Researcher: The target is a VapC family toxin from a type II toxin-antitoxin system in Acidobacteriaceae. Its site is mostly helical, with hydrophobic side chains bordered by charged ones, and the binder is a 77-residue minibinder.

Target sequence: MTTSIDSNVFLALWNQADTANLLASAMLDAAAGKGRLVITGVVYAELLAGRSARSLDQFFEATRIVIDWSIDEKILRLAGEAYQGYVLRRRRSHGTLSRRLLTDFLIGAHAESHGYSLLTFDQRGYKAAFPGVSIVPVKLPPL

Starting binder: MEEEIKELIEEIISLGRRVPGMKFSAYMELMILMDESEKNGLSDEEIIEKLEEILKKLEERSDKLEEKYREVKENMQ

Predicted complex (target, then binder):
């Protein structure tokens, strides 16, 4: 099983708040035990806002997280269609749905296109946009 | 000294390997220290001090993670 990891999981690891950090670390460890871990180039680019490329590259190498640099036409079409659906839902909600960037939809479309599980703290957003994507439950995994 | 730094790094990685759920937290703390060292030009003495802080932090997180598992067990009755 291959698991794709959203940026917010790594941001939780960096956060001093113990609850989010502990949960993110436990969920990553469990996912690593089930198979390969991957991130999109989109996630990599988002993480560069807060970290050097050198330290990120060493972290991903040491933890054996693979960076998939590829975003093809199929992924772009899926992301665009999901984004269009979100825009319509947000209009119908009169702005009560959170604003989202296209980057979230690229991450979800990549997971859908490859049949990967998705590890993210944004359960509702991804379930709404990509109902066919298997999303890792946000809870302490069994020992 | 370089030997002490190596020993502290190995101890941090070992803790991450030994305690379920702590591996990624251990490597993340080392990554953060690497960024700080590169940005601020930390001396060997400053690096040692921060590695000791990381080890203490991870030990505390290990204890809190164990407590979280006890809470889950109690709520599953």
């Amino acid at each position: 099983m291959t698991t794709s990891i959203d940026s917010n999981v790594f941001l939780a690891l960096w956060n001093q708040a113990d609850t989010a950090n502990l949960l993110a670390s436990a969920m990553l460890d469990a996912a690593a035990g089930k198979g390969r871990l991957v991130i999109t180039g989109v996630v990599y680019a988002e993480l560069l806002a807060g970290r050097s490329a050198r330290s990120l590259d060493q972290f991903f190498e040491a933890t054996r997280i693979v960076i998939d640099w590829s975003i093809d036409e199929k992924i772009l079409r899926l992301a665009g269609e999901a984004y269009q659906g979100y825009v319509l839902r947000r209009r119908r909600s009169h702005g009560t749905l959170s604003r989202r960037l296209l980057t979230d939809f690229l991450i979800g479309a990549h997971a859908e296109s490859h049949g990967y599980s998705l590890l993210t703290f944004d359960q509702r957003g991804y379930k709404a946009a990509f109902p066919g994507v298997s999303i890792v439950p946000v809870k302490l995994p069994p020992l | 000294m370089e030997e002490e730094i190596k020993e502290l790094i190995e101890e941090i990685i070992s803790l991450g390997r030994r305690v379920p759920g702590m591996k990624f937290s251990a490597y993340m703390e080392l990554m953060i220290l690497m960024d700080e060292s590169e940005k601020n030009g930390l001396s060997d003495e400053e690096i040692i001090e921060k590695l000791e802080e990381i080890l203490k932090k991870l030990e505390e997180r290990s204890d809190k993670l164990e407590e979280k598992y006890r809470e889950v067990k109690e709520n599953m009755q």

How do they fit together?

Modeller: Every structure and change in binding here is a computed prediction, unconfirmed by measurement. The binder's second helix lays F24, Y27, M28 and M31 against a surface that includes target L13, W14, L28 and F59, while its D35 and E38 pair with target R51 and R54. Its third helix runs past target L22 toward the C-terminal tail. This design is our initial baseline.

Researcher: What does the first step, P20I/F24I/Y69R, do?

Modeller: Computed binding goes down sharply, and no reliable pose emerges. Binder F24 had nestled among target L28, A32, L37 and I65, while binder P20 and Y69 touched the tail. Losing aromatic packing may matter, but the three replacements cannot be separated.

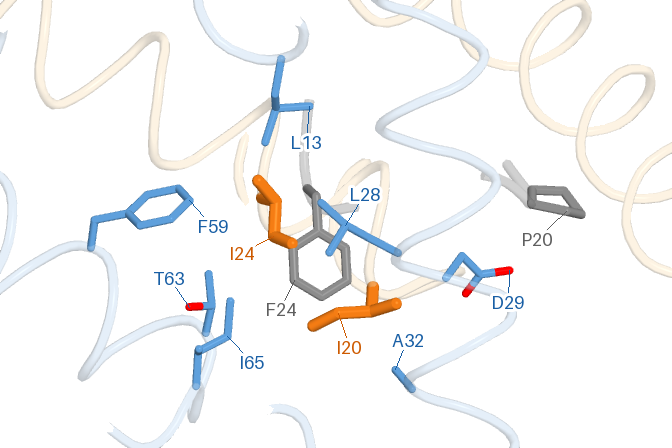
F24I and P20I near target L28, A32 and I65, with old side chains gray, new ones orange and target residues blue. These views use one predicted model apiece and draw its polar contacts as dashes; the description keeps to bonds found in a majority of the models.

Researcher: And F24K alone?

Modeller: Again computed binding falls a long way, with no dependable placement. Lysine brings a charge to a largely nonpolar pocket and lacks the ring's broad face, so I infer that binder F24 is an anchor.

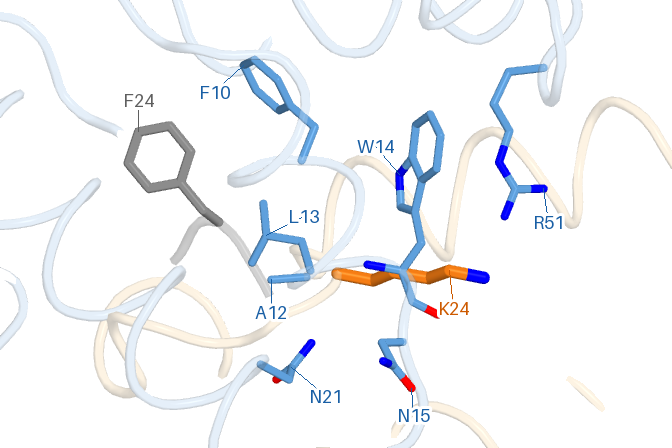
F24K laid onto the earlier pose, with target L13, W14 and N21.

Researcher: What about L65Q, in the third helix?

Modeller: Computed binding goes up, making this the baseline. The leucine only grazed target L22 and L140, whereas glutamine rests against target L143. Binder K68 takes over from K64 in the salt bridge to target D18, and binder Y69 gains target L22. A polar side chain may suit this lightly buried position and let the helix settle differently.

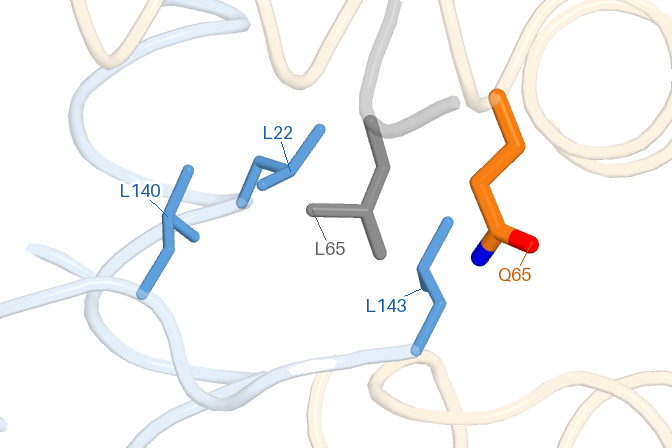
L65Q with target L22, L140 and L143.

Researcher: How does K23Q/F24Y/M34F fare on that baseline?

Modeller: It takes computed binding far down. Binder Q23 gains a hydrogen bond to target D29, but tyrosine at 24 loses target A32 and I65, and phenylalanine at 34 gives up methionine's hold on target S55 and Q58. The pocket may have no room for a hydroxyl, though that replacement is not isolated.

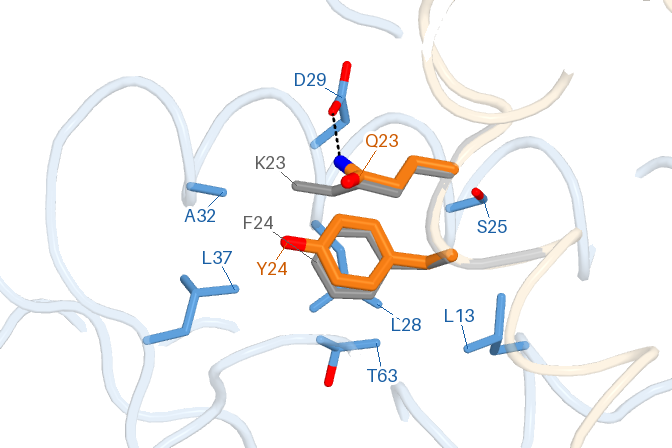
F24Y and K23Q with target L28, D29, A32 and L37.

Researcher: What happens with M28Y?

Modeller: Computed binding goes down. Methionine lay against target L13 and W14. Tyrosine keeps W14 and hydrogen-bonds to its backbone but loses L13, and binder F24 slips off target I65. A rigid ring probably fits here less well than a flexible chain, despite the added bond.

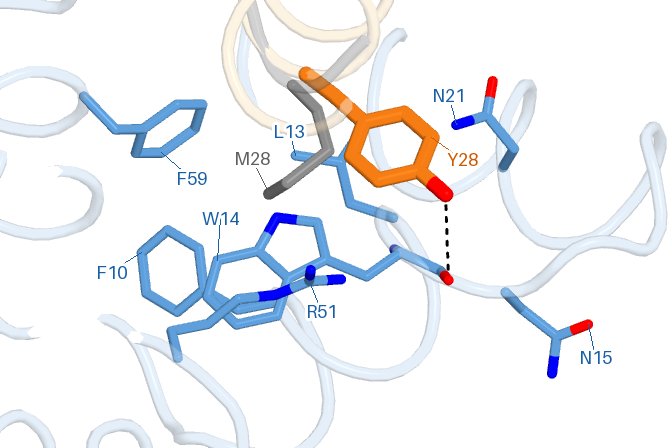
M28Y with target L13, W14 and F59.

Researcher: And Y27Q?

Modeller: Computed binding holds about level, so the baseline stays. Glutamine still lies on target F59 and T63, losing only A62. The aromatic ring appears dispensable here.

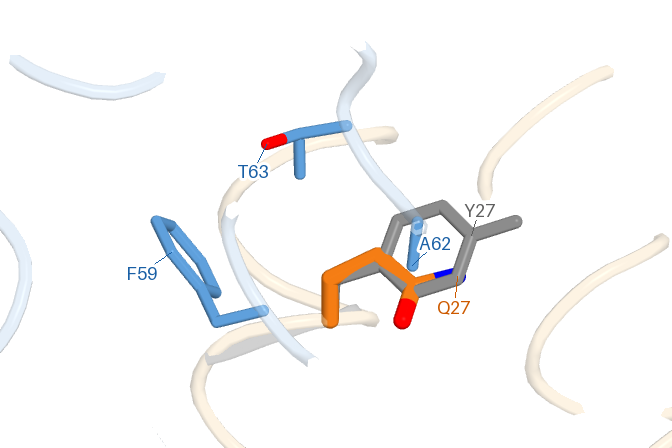
Y27Q with target F59, A62 and T63.

Researcher: What comes of G21S/M28V/M31Y?

Modeller: A large drop in computed binding. Binder M31 had spanned target W14, R51, S55 and F59, and tyrosine retains only F59. Serine at 21 loses glycine's backbone bond to target D29, while valine at 28 keeps methionine's partners and adds F59. The losses at 21 and 31 are plausible causes, but neither is tested alone.

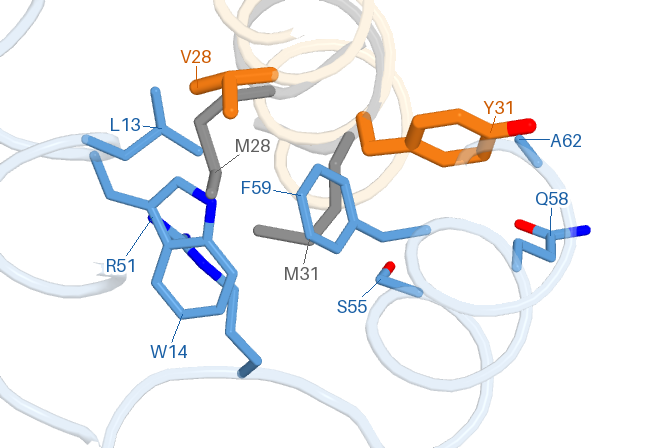
M31Y and M28V with target W14, R51, S55 and F59.

Researcher: How about I32K/E71L/K73Q?

Modeller: Computed binding declines, although the replaced positions keep much the same contacts, which therefore explain little. Lysine at 32 might be repelled by nearby target R51. Elsewhere, binder F24 loses target I65 and binder K68 loses target L22, despite some new polar contacts.

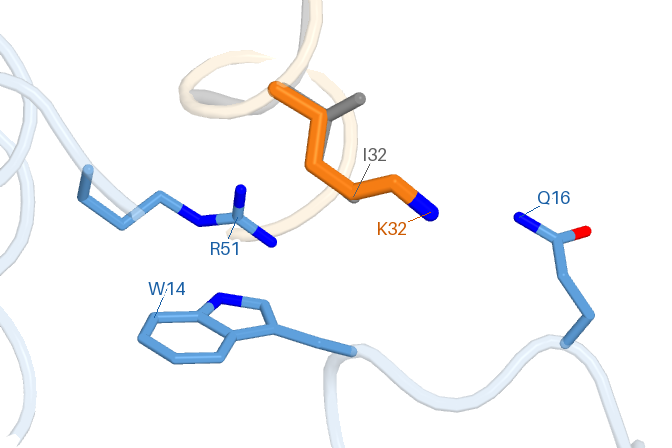
I32K with target W14, Q16 and R51.

Researcher: What does S25T/E66M/Y69W give?

Modeller: Computed binding goes down steeply. Threonine at binder 25 still bonds to target S25 but no longer to target N21. Tryptophan at 69 keeps target L143 while losing tyrosine's contacts with target L22 and L140, and methionine at 66 finds no lasting partner. Both helices seem less well seated.

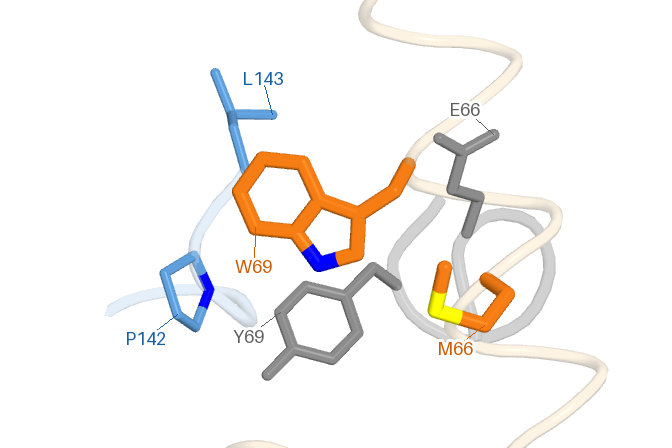
Y69W and E66M near target P142 and L143, with the old binder laid onto the new pose.

Researcher: And E71Q?

Modeller: Computed binding is essentially unchanged, and the replacement is not kept. Glutamate merely brushed target T19 and glutamine makes no consistent contact, so this charge seems to matter little.

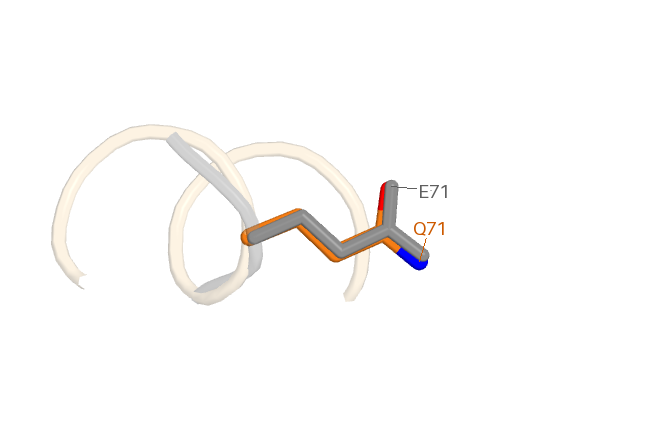
E71Q, with no target residue close enough to draw.

Researcher: What is the effect of Y27P?

Modeller: Computed binding goes down heavily. Proline still touches target F59, A62 and T63, but binder S25 loses its bonds to target N21 and S25, and binder R17 comes close to the like-charged target R64. Proline cannot donate a backbone hydrogen bond and probably distorts the helix, which would explain why it is costly where glutamine is not.

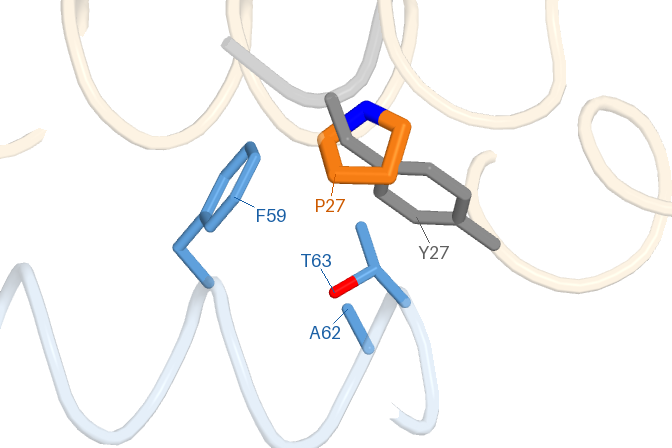
Y27P with target F59, A62 and T63.

Researcher: What about M28F/I32E/R61T?

Modeller: That lowers computed binding. Glutamate at 32 gains a salt bridge to target R51, but phenylalanine at 28 loses target L13, just as tyrosine did. The short threonine at 61 also forfeits arginine's hydrogen bond to target N21 and its contact with target L22. Those losses may outweigh the new charge pair.

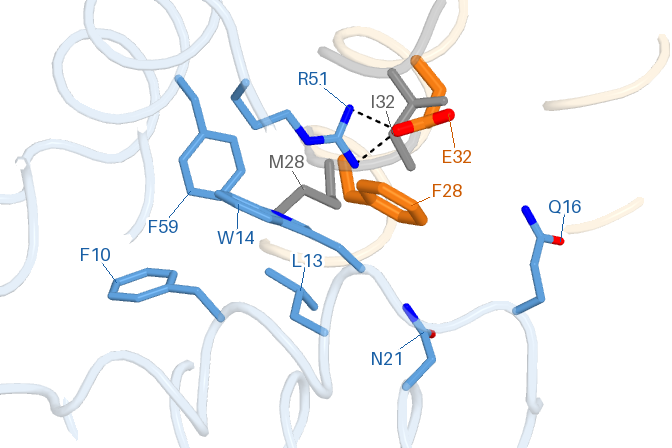
M28F and I32E with target L13, W14 and R51.

Researcher: How does F24W/E38Y/M76K turn out?

Modeller: Far lower computed binding, without a trustworthy pose. Tryptophan may overfill the pocket, tyrosine cannot reproduce the salt bridge from binder E38 to target R54, and lysine puts a charge where binder M76 met target L23 and V138. Any of these could contribute.

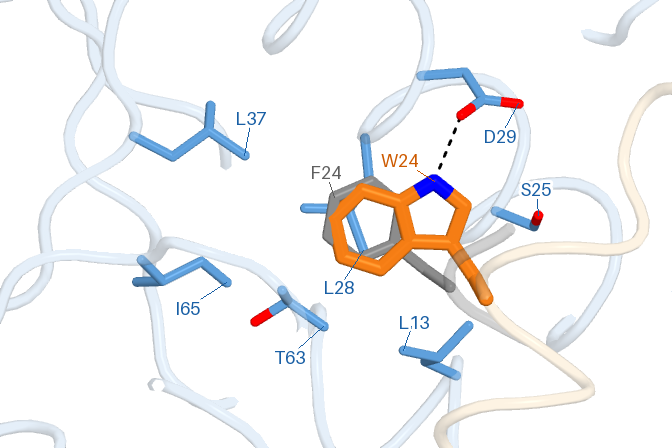
F24W with target L13, L28, L37 and I65.

Researcher: And M34L/Q65E/K68V?

Modeller: Computed binding goes up, and all three enter the baseline. Valine at 68 gives up lysine's salt bridge to target D18 and lies against target L22 and L23. Glutamate at 65 contacts target L22 where glutamine touched L143. Binder K64 also reaches L22, and binder Y69 shifts to target A26 and D29. Leucine at 34 keeps target S55 but loses Q58. Better packing along the target helix is a likely reason, though no single replacement can take the credit.

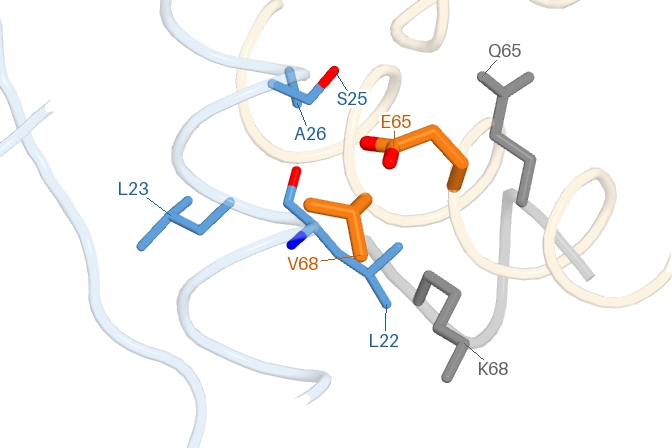
K68V and Q65E with target L22, L23 and A26, with the old binder laid onto the new pose.

Researcher: What does Y27H do to this baseline?

Modeller: Computed binding hardly moves, so tyrosine stays. Histidine covers the same target F59, A62 and T63, consistent with this position accepting polar side chains that leave the helix intact.

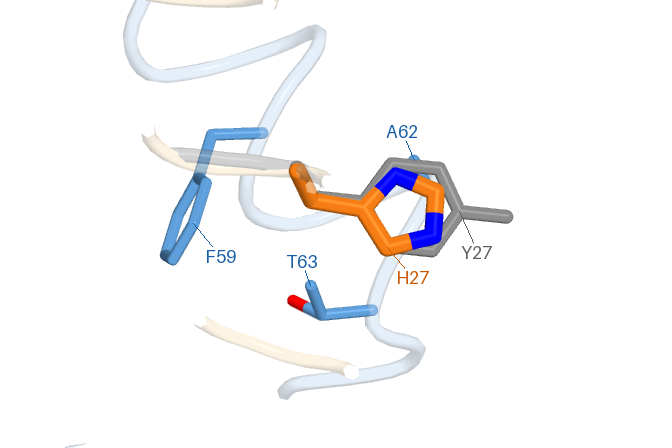
Y27H with target F59, A62 and T63.

Researcher: What about P20W/F24L/R61E?

Modeller: Computed binding plunges, and the binder has no credible position. Binder P20 only skimmed target D29, but leucine may underfill the space F24 occupied, and glutamate reverses the charge of binder R61, which held target N21 and L22. Their separate effects are unknown.

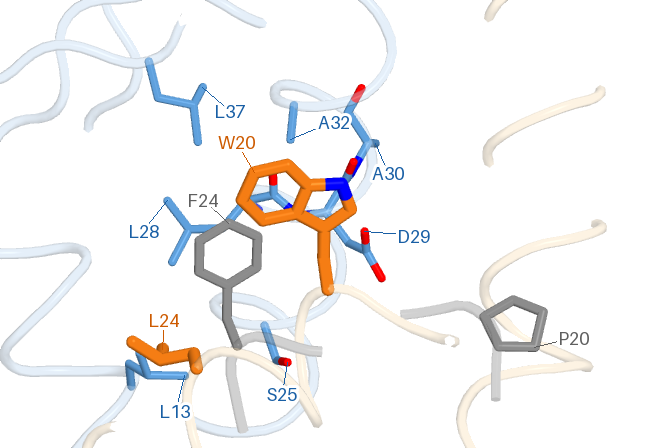
F24L and P20W laid onto the earlier pose, with target L28, D29, A32 and L37.

Researcher: And D35P/K64R/Y69W?

Modeller: Computed binding goes down. Proline removes aspartate's salt bridge to target R51 and hydrogen bonds to target S52 and S55, and binder M31 loses target W14, R51 and S55. Arginine at 64 keeps target L22, while tryptophan at 69 holds target A26 but not D29 or A30. Disruption around the proline is a reasonable, unproven explanation.

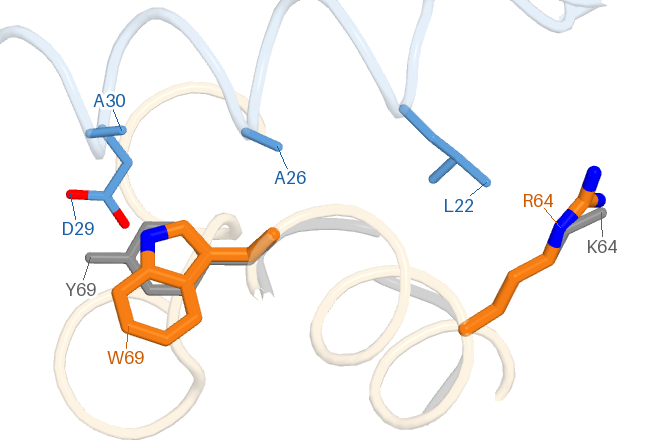
Y69W and K64R with target L22, A26, D29 and A30.

Researcher: Which design is best overall?

Modeller: The one carrying M34L/L65E/K68V relative to the start, reached through L65Q and then M34L/Q65E/K68V. Its computed binding is far above the starting design's, and its interface is predicted with confidence.

Final binder: MEEEIKELIEEIISLGRRVPGMKFSAYMELMILLDESEKNGLSDEEIIEKLEEILKKLEERSDKEEEVYREVKENMQ

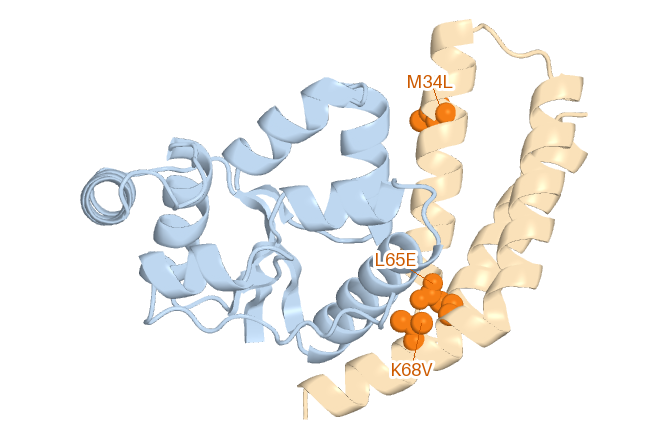
The final complex, with the target pale blue, the binder pale orange and side chains that differ from the start as orange spheres.

Researcher: So what does this target want from a binder?

Modeller: The predictions favor phenylalanine at binder 24, in the pocket lined by target L13, L28, L37 and I65. Every variant replacing it fares far worse, though only lysine is tested alone. They favor flexible methionines at binder 28 and 31 around target W14, and acidic residues at binder 35 and 38 facing target R51 and R54. Binder G21 and S25 supply hydrogen bonds to target S25, and binder 27 accepts tyrosine, histidine or glutamine.

On the third helix, they favor arginine at 61 beside target N21, a polar residue at 65, and, as part of a combined change, valine at 68 against target L22 and L23. Binder Y69, V72 and M76 continue that packing along target A26, M27 and A30.

They argue against charge at binder 24, aromatic rings at 28 and proline within the second helix, and less directly against a ring at 31 or tryptophan at 69. An extra hydrogen bond or salt bridge is not predicted to make up for lost packing.